# A nanobody against the strand and helix surface of an alpha/beta hydrolase

One valine on a helix of the target lies beneath three different side chains of the starting nanobody, near a strand that pairs with the nanobody's CDR3 loop. The target is an alpha/beta hydrolase family protein from Methylobacteriaceae, possibly just one domain of it. The structures and binding effects described here may be plausible, but all are computed and none is measured.

Target sequence: MRHELAGQRARLPPTLILHGASDRIVPISHAHAIERLLREQGTPYEIKIYEGQGHGLTGAAQFDAAARVARFLGQHLQQAPS

Starting nanobody sequence: QVQLQESGGGLVQPGGSLRLSCAASGRISSSDSMSWFRQAPGKEREFVAVAIRSLDMTFYADSVQGRFTVSRDDAKNTVYLQMNSLKPEDTAVYYCAIFSWIHGVVVPLYWGQGTQVTVSS

Backbone model:
Amino acid sequence: MRHELAGQRARLPPTLILHGASDRIVPISHAHAIERLLREQGTPYEIKIYEGQGHGLTGAAQFDAAARVARFLGQHLQQAPS
Amino acid sequence: QVQLQESGGGLVQPGGSLRLSCAASGRISSSDSMSWFRQAPGKEREFVAVAIRSLDMTFYADSVQGRFTVSRDDAKNTVYLQMNSLKPEDTAVYYCAIFSWIHGVVVPLYWGQGTQVTVSS
Repeated sequence: MRHELAGQRARLPPTLILHGASDRIVPISHAHAIERLLREQGTPYEIKIYEGQGHGLTGAAQFDAAARVARFLGQHLQQAPS
Repeated sequence: QVQLQESGGGLVQPGGSLRLSCAASGRISSSDSMSWFRQAPGKEREFVAVAIRSLDMTFYADSVQGRFTVSRDDAKNTVYLQMNSLKPEDTAVYYCAIFSWIHGVVVPLYWGQGTQVTVSS
């Protein structure tokens, strides 16, 4: 299953990055690499780094992340193609 | 190519209930998440509810909290929106949408054609 949009070589779609600063499964350098690609392409993006959070967000960070997802989707979802 | 089909809309009196369905066809990841948005005449599209698979949680707009409930049937790639205690201000076209959330990266992918909900006495 294909997991990464950056590997498609096309212009990246609007992207929201939500990453725990202490993530030991996916290092924070992965988040910053994606951020760099988005910036280089001029693609709209937002990023939030959660201090004290690992790979799975917990507690207040979960609610903050959900709110950011809701806002971001409202700003960037397009009509379905067809 | 993924197609989303909303259903279950209709005309209902204030205080009534409706259950919307959103079925996805085509290839989607089992980890993709689905959300609901709505757009009333003359207003901007607004968020309603989301079921976030990676966090195993649901999240609601304040205006619908306690009245609407999101649920999922993963085997059918279908998400539902149970709408109770409906009010005239809930009148809108309701859209479902798919987004991915993989390794902290959230990307909006597709949304459907919408289903009309009208709450009128």

Numbering runs sequentially along each chain, without an antibody numbering scheme. The valine is the target's Val69, touched by the binder's Phe99, Trp101 and Val106. Binder residues 104 and 106 form backbone hydrogen bonds with the target's Leu18 and Leu16, while CDR2 and framework side chains cover the helical surface from Gln62 onward. Each candidate makes one swap in the binder and is compared with the baseline, the best design up to that point.

## The edges and centre of the helical face

For p.Leu109Phe, the predicted binding verdict is unfavorable. The original leucine, late in CDR3, only grazes the target's Leu77. With phenylalanine there is no reliable model of the complex, so contacts cannot explain the decline.

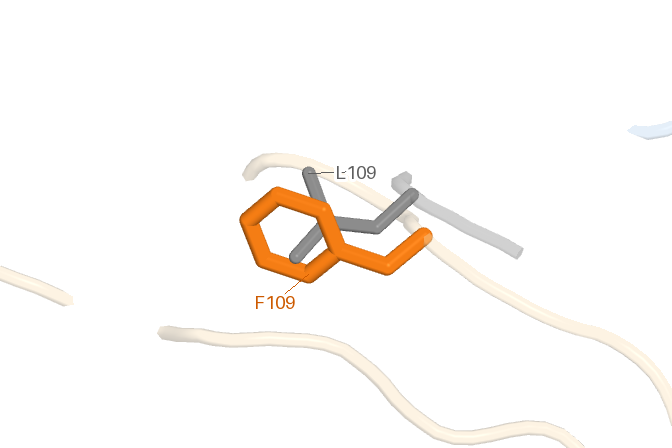
The p.Leu109Phe swap, with no target residue near enough to draw; close-ups show the old side chain in gray, the new one in orange and target residues in blue. Only one of the repeated predictions is pictured each time, with dashes for its possible hydrogen bonds; a bond that most other predictions lack is treated as absent in the text.

Predicted binding strength for the p.Met57Ile variant is higher than for the baseline. Methionine in this CDR2 position lies against the target's Gln62, Phe63 and Ala66, whereas isoleucine touches only Gln62. Lost contacts do not account for a gain, but a stiffer, beta-branched side chain may steady the loop. Ile57 is carried forward.

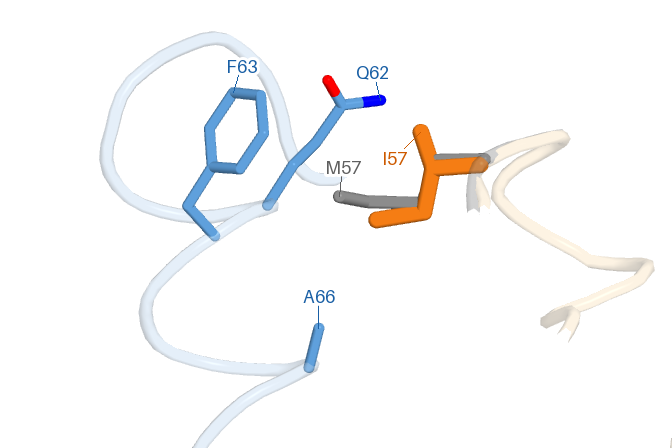
The p.Met57Ile swap with target Gln62, Phe63 and Ala66.

For the p.Phe99Pro variant, the computed affinity declines sharply. Phe99, near the start of CDR3, covers the target's Val69 and Leu73, and the proline candidate yields no dependable pose. Proline probably leaves this hydrophobic patch uncovered, and it may also distort the base of the loop.

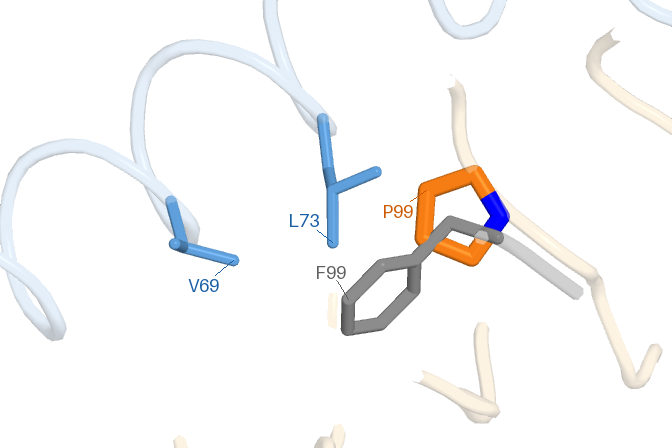
The p.Phe99Pro swap with target Val69 and Leu73.

## CDR3 along the target strand

Turning to p.Gly104Pro, the predicted verdict is favorable. Glycine offers only a backbone hydrogen bond to the target's Leu18. Proline keeps that bond and sets its ring against Ile17, His19 and Ile34. Next door, the binder's His103 gains contact with the target's His19 and His55 and a hydrogen bond to Asp23. Farther off, binder Arg45 releases target Leu77, and binder Trp101 releases Ala65. The ring plausibly fills a small hollow while fixing the loop in a shape that suits His103. Pro104 joins the baseline.

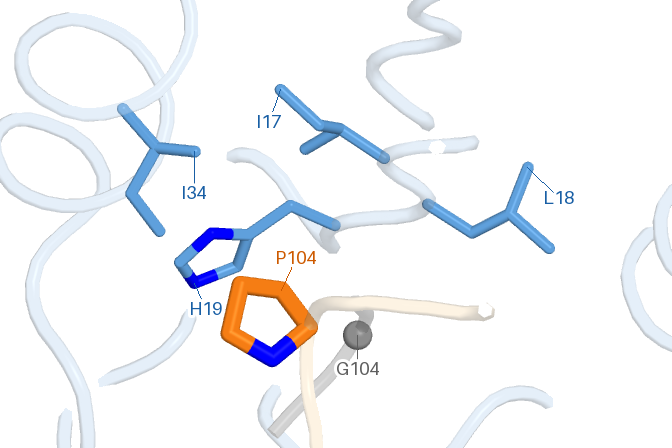
The p.Gly104Pro swap with target Ile17, Leu18, His19 and Ile34.

Modelled binding for p.Val107Tyr is far weaker than for the baseline. Valine rests on the target's Pro13, just ahead of the strand, and tyrosine reaches Leu5 and Thr15 as well. However, the binder's Pro108 loses target Leu73 and picks up Pro14, suggesting that the bulky ring shifts CDR3 away from its seat on the helix.

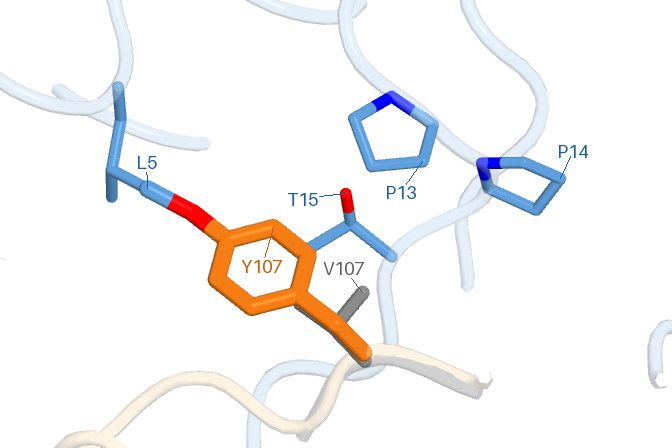
The p.Val107Tyr swap with target Leu5, Pro13, Pro14 and Thr15.

With p.Pro104Phe, the predicted affinity falls. Phenylalanine retains proline's contacts and the Leu18 bond, and extends to the target's Val26, His30 and Ala31. The binder's His103, meanwhile, loses His19, Val26 and its bond to Asp23. The larger ring appears to gain surface at its neighbour's expense.

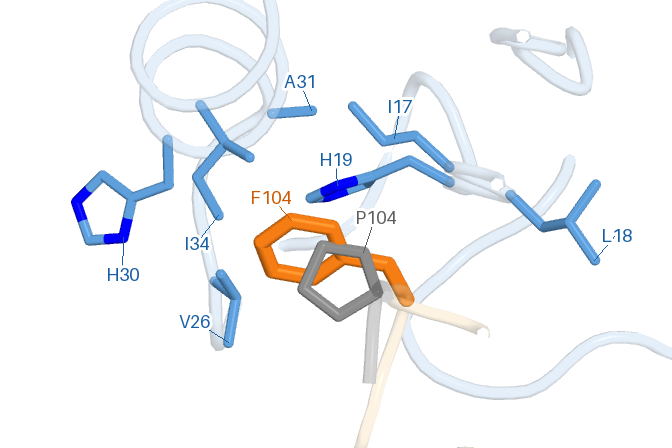
The p.Pro104Phe swap with target Ile17, Leu18, His19, Val26, His30, Ala31 and Ile34.

The computed verdict on p.Pro104Ser is unfavorable. Serine keeps the backbone bond and adds hydrogen bonds to the target's His19 and Leu18 backbone, but gives up Ile17 and Ile34. The binder's His103 again loses His19 and Asp23. New polar bonds seem a poor exchange for proline's nonpolar contact and rigidity.

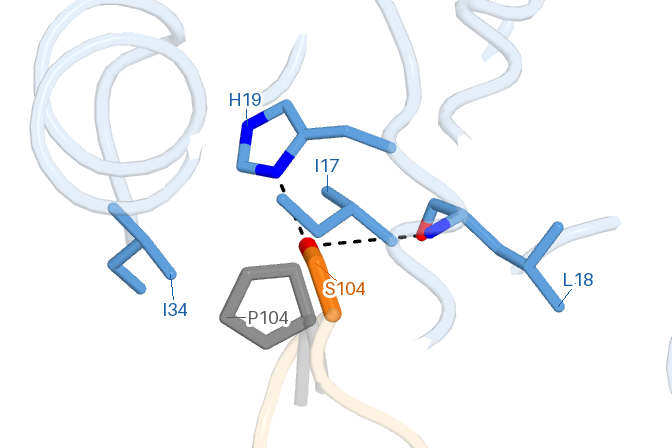
The p.Pro104Ser swap with target Ile17, Leu18, His19 and Ile34.

The p.Val106Thr variant is expected to bind far more weakly than the baseline. Val106 pairs with the backbone of the target's Leu16, and its side chain touches both Leu16 and Val69, bridging strand and helix. No trustworthy pose emerges for threonine. Since the two side chains are similar in shape, the likely cost is placing a hydroxyl among hydrocarbons.

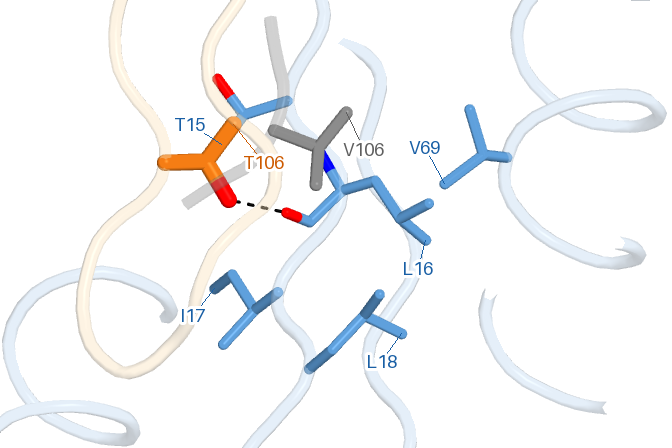
The p.Val106Thr swap with target Thr15, Leu16, Ile17, Leu18 and Val69.

For p.Pro108Leu, the modelled affinity drops steeply. Proline nestles against Phe72, Leu73, His76 and Leu77 at the end of the target helix, and leucine keeps all but Phe72. Other contacts also loosen, including that of binder Val105 with target Thr15. Proline's compact ring may both fit this corner and hold CDR3 in register.

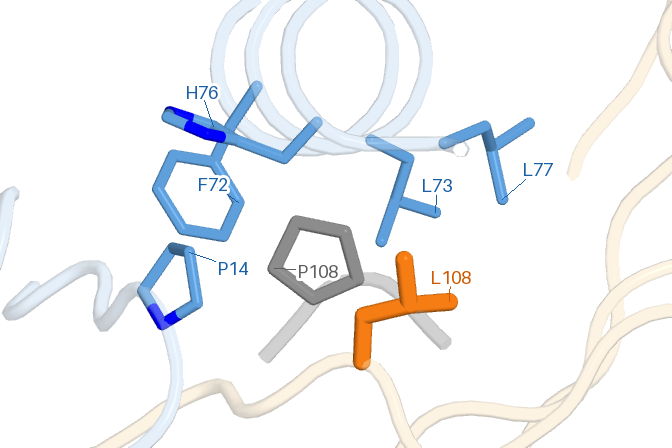
The p.Pro108Leu swap with target Pro14, Phe72, Leu73, His76 and Leu77.

## CDR2 and the flanks of CDR3

Looking at p.Leu55Ala, the predicted verdict is strongly unfavorable. Leucine in CDR2 leans on the target's Gln62, which alanine scarcely reaches. Distant contacts disappear too, including binder His103 with target His19 and binder Pro108 with target Leu73. The leucine may therefore help to set the angle of the whole nanobody.

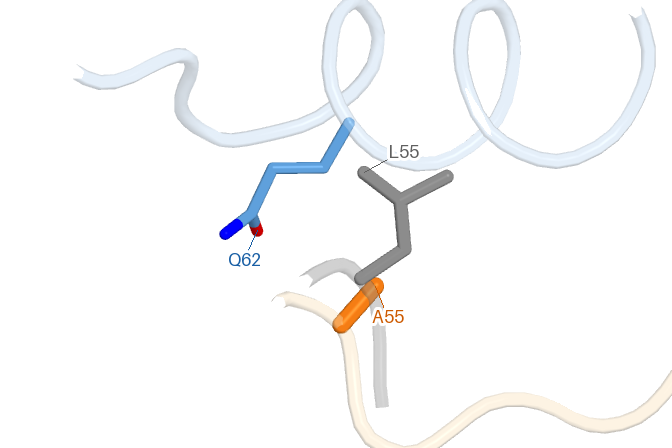
The p.Leu55Ala swap with target Gln62, the old binder laid onto the new pose.

Computed binding strength for p.Val107Gly is far below the baseline's. Glycine removes the side chain that rests on the target's Pro13, and the complex cannot be modelled with confidence. Taken with the tyrosine result, this suggests a need for a modest side chain that meets Pro13 and keeps the backbone extended.

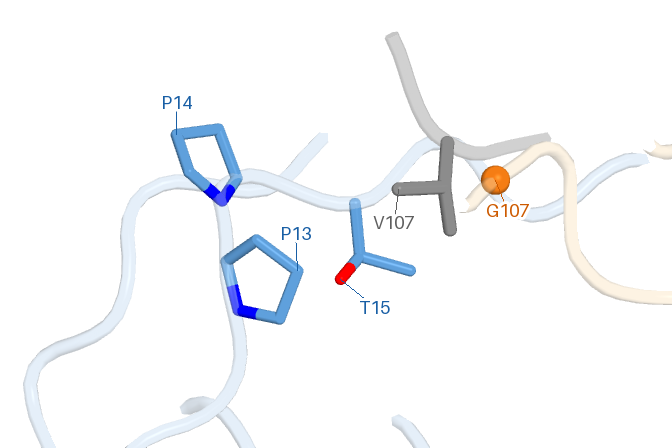
The p.Val107Gly swap with target Pro13, Pro14 and Thr15.

For the p.Ser54Asn variant, the predicted affinity improves. Neither side chain at this CDR2 position makes lasting contact with the target. A hydrogen bond appears between the binder's framework Gln113 and the target's Gln79, but it is remote from the swap, so the contacts offer no direct explanation. Asn54 is carried forward.

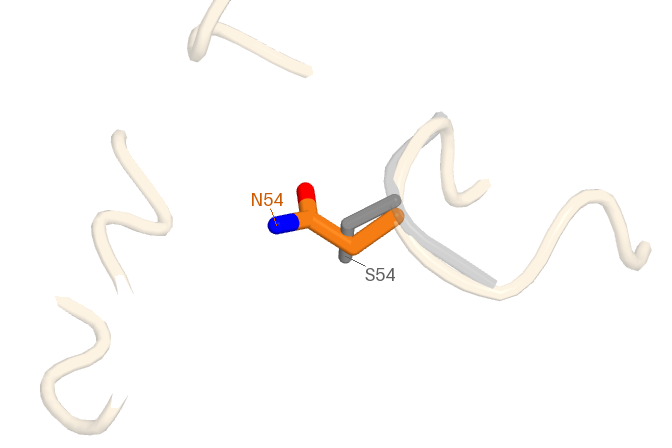
The p.Ser54Asn swap, with no target residue near enough to draw.

For p.Phe99Trp, the modelled verdict is unfavorable. Tryptophan covers the target's Val69 and Leu73 just as phenylalanine does. Around it, binder Val50 gains Val69 and Ala70, but binder Trp101 loses Val69, and binder Phe37 and Ala97 lose Leu77. The larger ring seems to crowd its neighbours, though at less cost than the proline swap here.

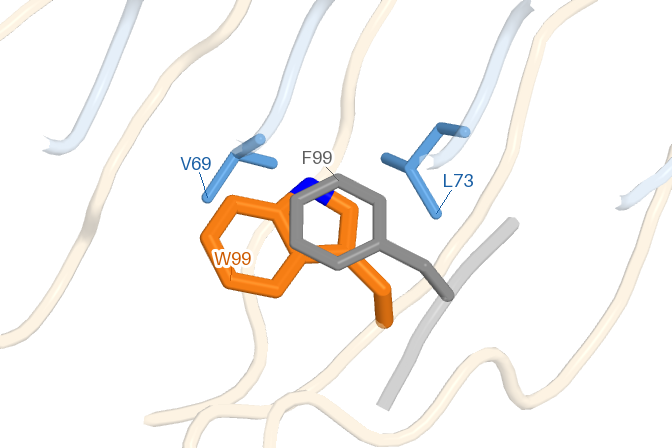
The p.Phe99Trp swap with target Val69 and Leu73.

Tried again with Asn54 in place, p.Pro108Leu has a predicted binding strength far lower than the baseline's. Once more leucine loses the target's Phe72, and binder Val105 leaves Thr15. Binder Ala97 and Tyr110 also lose target Leu77 and Ala80, respectively. The recurring losses support the idea that proline organizes this stretch of CDR3.

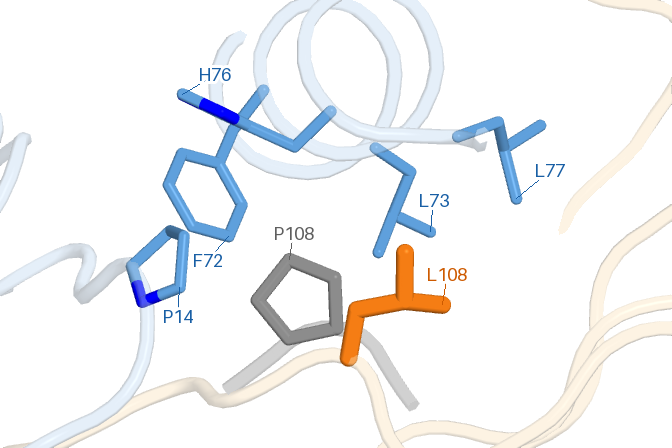
The p.Pro108Leu swap on the Asn54 baseline, with target Pro14, Phe72, Leu73, His76 and Leu77.

## Around Gln62, Ala66 and His19

With p.Ile57Leu, the computed affinity declines sharply. Leucine keeps the target's Gln62 and adds Phe63, which methionine also touched, while the bond from binder Gln113 to target Gln79 disappears. The two isomers differ only in where they branch, so shape probably matters more here than added contact.

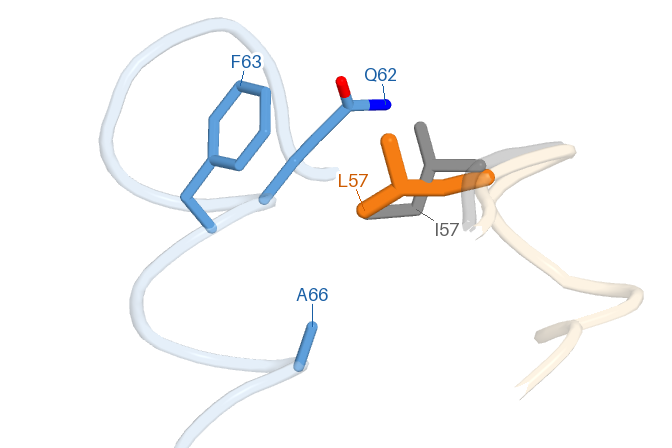
The p.Ile57Leu swap with target Gln62, Phe63 and Ala66.

The predicted verdict on p.Ile52Val is strongly unfavorable. Ile52 in CDR2 sits against the target's Ala66, whereas valine, one carbon shorter, only brushes it. Binder Gln113 again loses its bond to Gln79. Because alanine projects so little from the helix, the binder probably has to supply the reach.

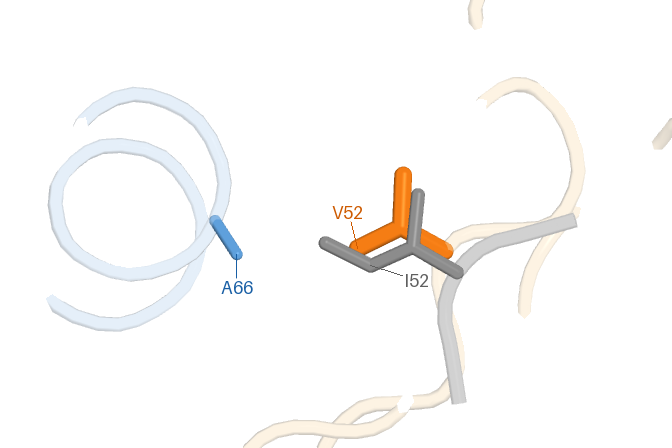
The p.Ile52Val swap with target Ala66.

Expected binding for p.Ile57Ser is much weaker than for the baseline. Serine all but loses isoleucine's contact with the target's Gln62. Binder Phe59 exchanges target Ala67 for Phe63, and binder Phe37 leaves Leu77. Alongside methionine and leucine, this result suggests that the position needs both nonpolar bulk and branching close to the backbone.

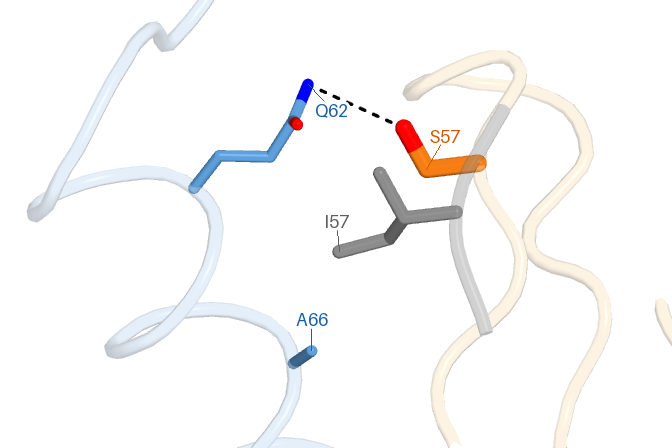
The p.Ile57Ser swap with target Gln62 and Ala66.

For the p.Pro104Lys variant, the predicted affinity falls steeply. Proline's fit against the target's Ile17, His19 and Ile34 gives way to a candidate with no reliable pose. The cause is therefore uncertain, but a long, flexible, charged side chain seems ill suited to a largely nonpolar hollow.

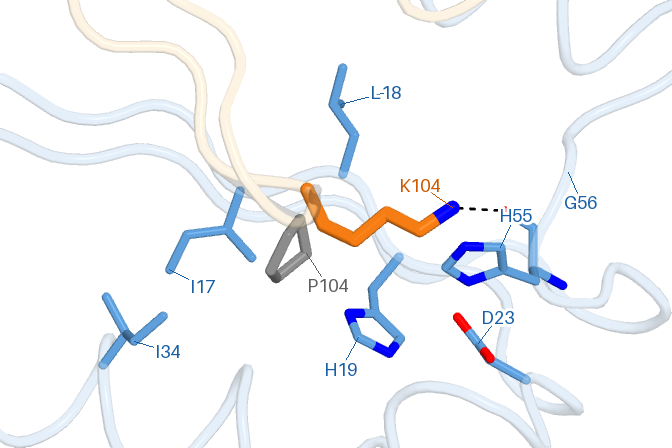
The p.Pro104Lys swap with target Ile17, Leu18, His19, Asp23, Ile34, His55 and Gly56.

## The complex as a whole

The best design overall is p.Ser54Asn + p.Met57Ile + p.Gly104Pro. It is predicted to bind far better than the starting nanobody, and its interface is modelled with confidence.

Final nanobody sequence: QVQLQESGGGLVQPGGSLRLSCAASGRISSSDSMSWFRQAPGKEREFVAVAIRNLDITFYADSVQGRFTVSRDDAKNTVYLQMNSLKPEDTAVYYCAIFSWIHPVVVPLYWGQGTQVTVSS

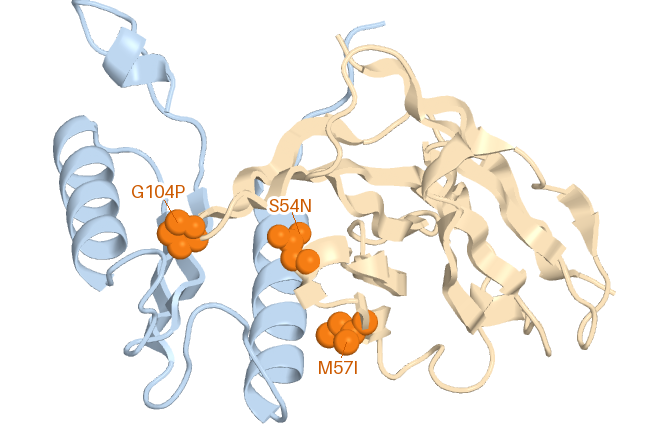
The whole final complex, with the target in pale blue, the binder in pale orange and the side chains that differ from the start as orange spheres.

Along the target strand, the predictions favor a CDR3 that pairs with the backbone of Leu16 and Leu18 and presents compact, nonpolar side chains. That means proline at binder position 104 against Ile17, His19 and Ile34, valine at 106 between Leu16 and Val69, and valine at 107 on Pro13. Binder His103 should remain able to reach the target's His19 and Asp23.

On the helical face, they favor phenylalanine at binder position 99 over Val69 and Leu73, and proline at 108 against Phe72. In CDR2, Ile52 supplies the reach to the target's Ala66, while Leu55 and Ile57 meet Gln62. Asn54 and Leu109 are preferred over the alternatives tried, for reasons the contacts leave open. The framework's Phe37, Phe47 and Trp111, along with Phe59 and Trp101 in the loops, supply further aromatic cover, although none was varied.

The predictions argue against polar or charged side chains at binder positions 57, 104 and 106, shorter ones at 52, 55 and 107, larger rings at 99, 104 and 107, and proline at 99. They favor a close, rigid fit over extra contacts that displace neighbouring residues.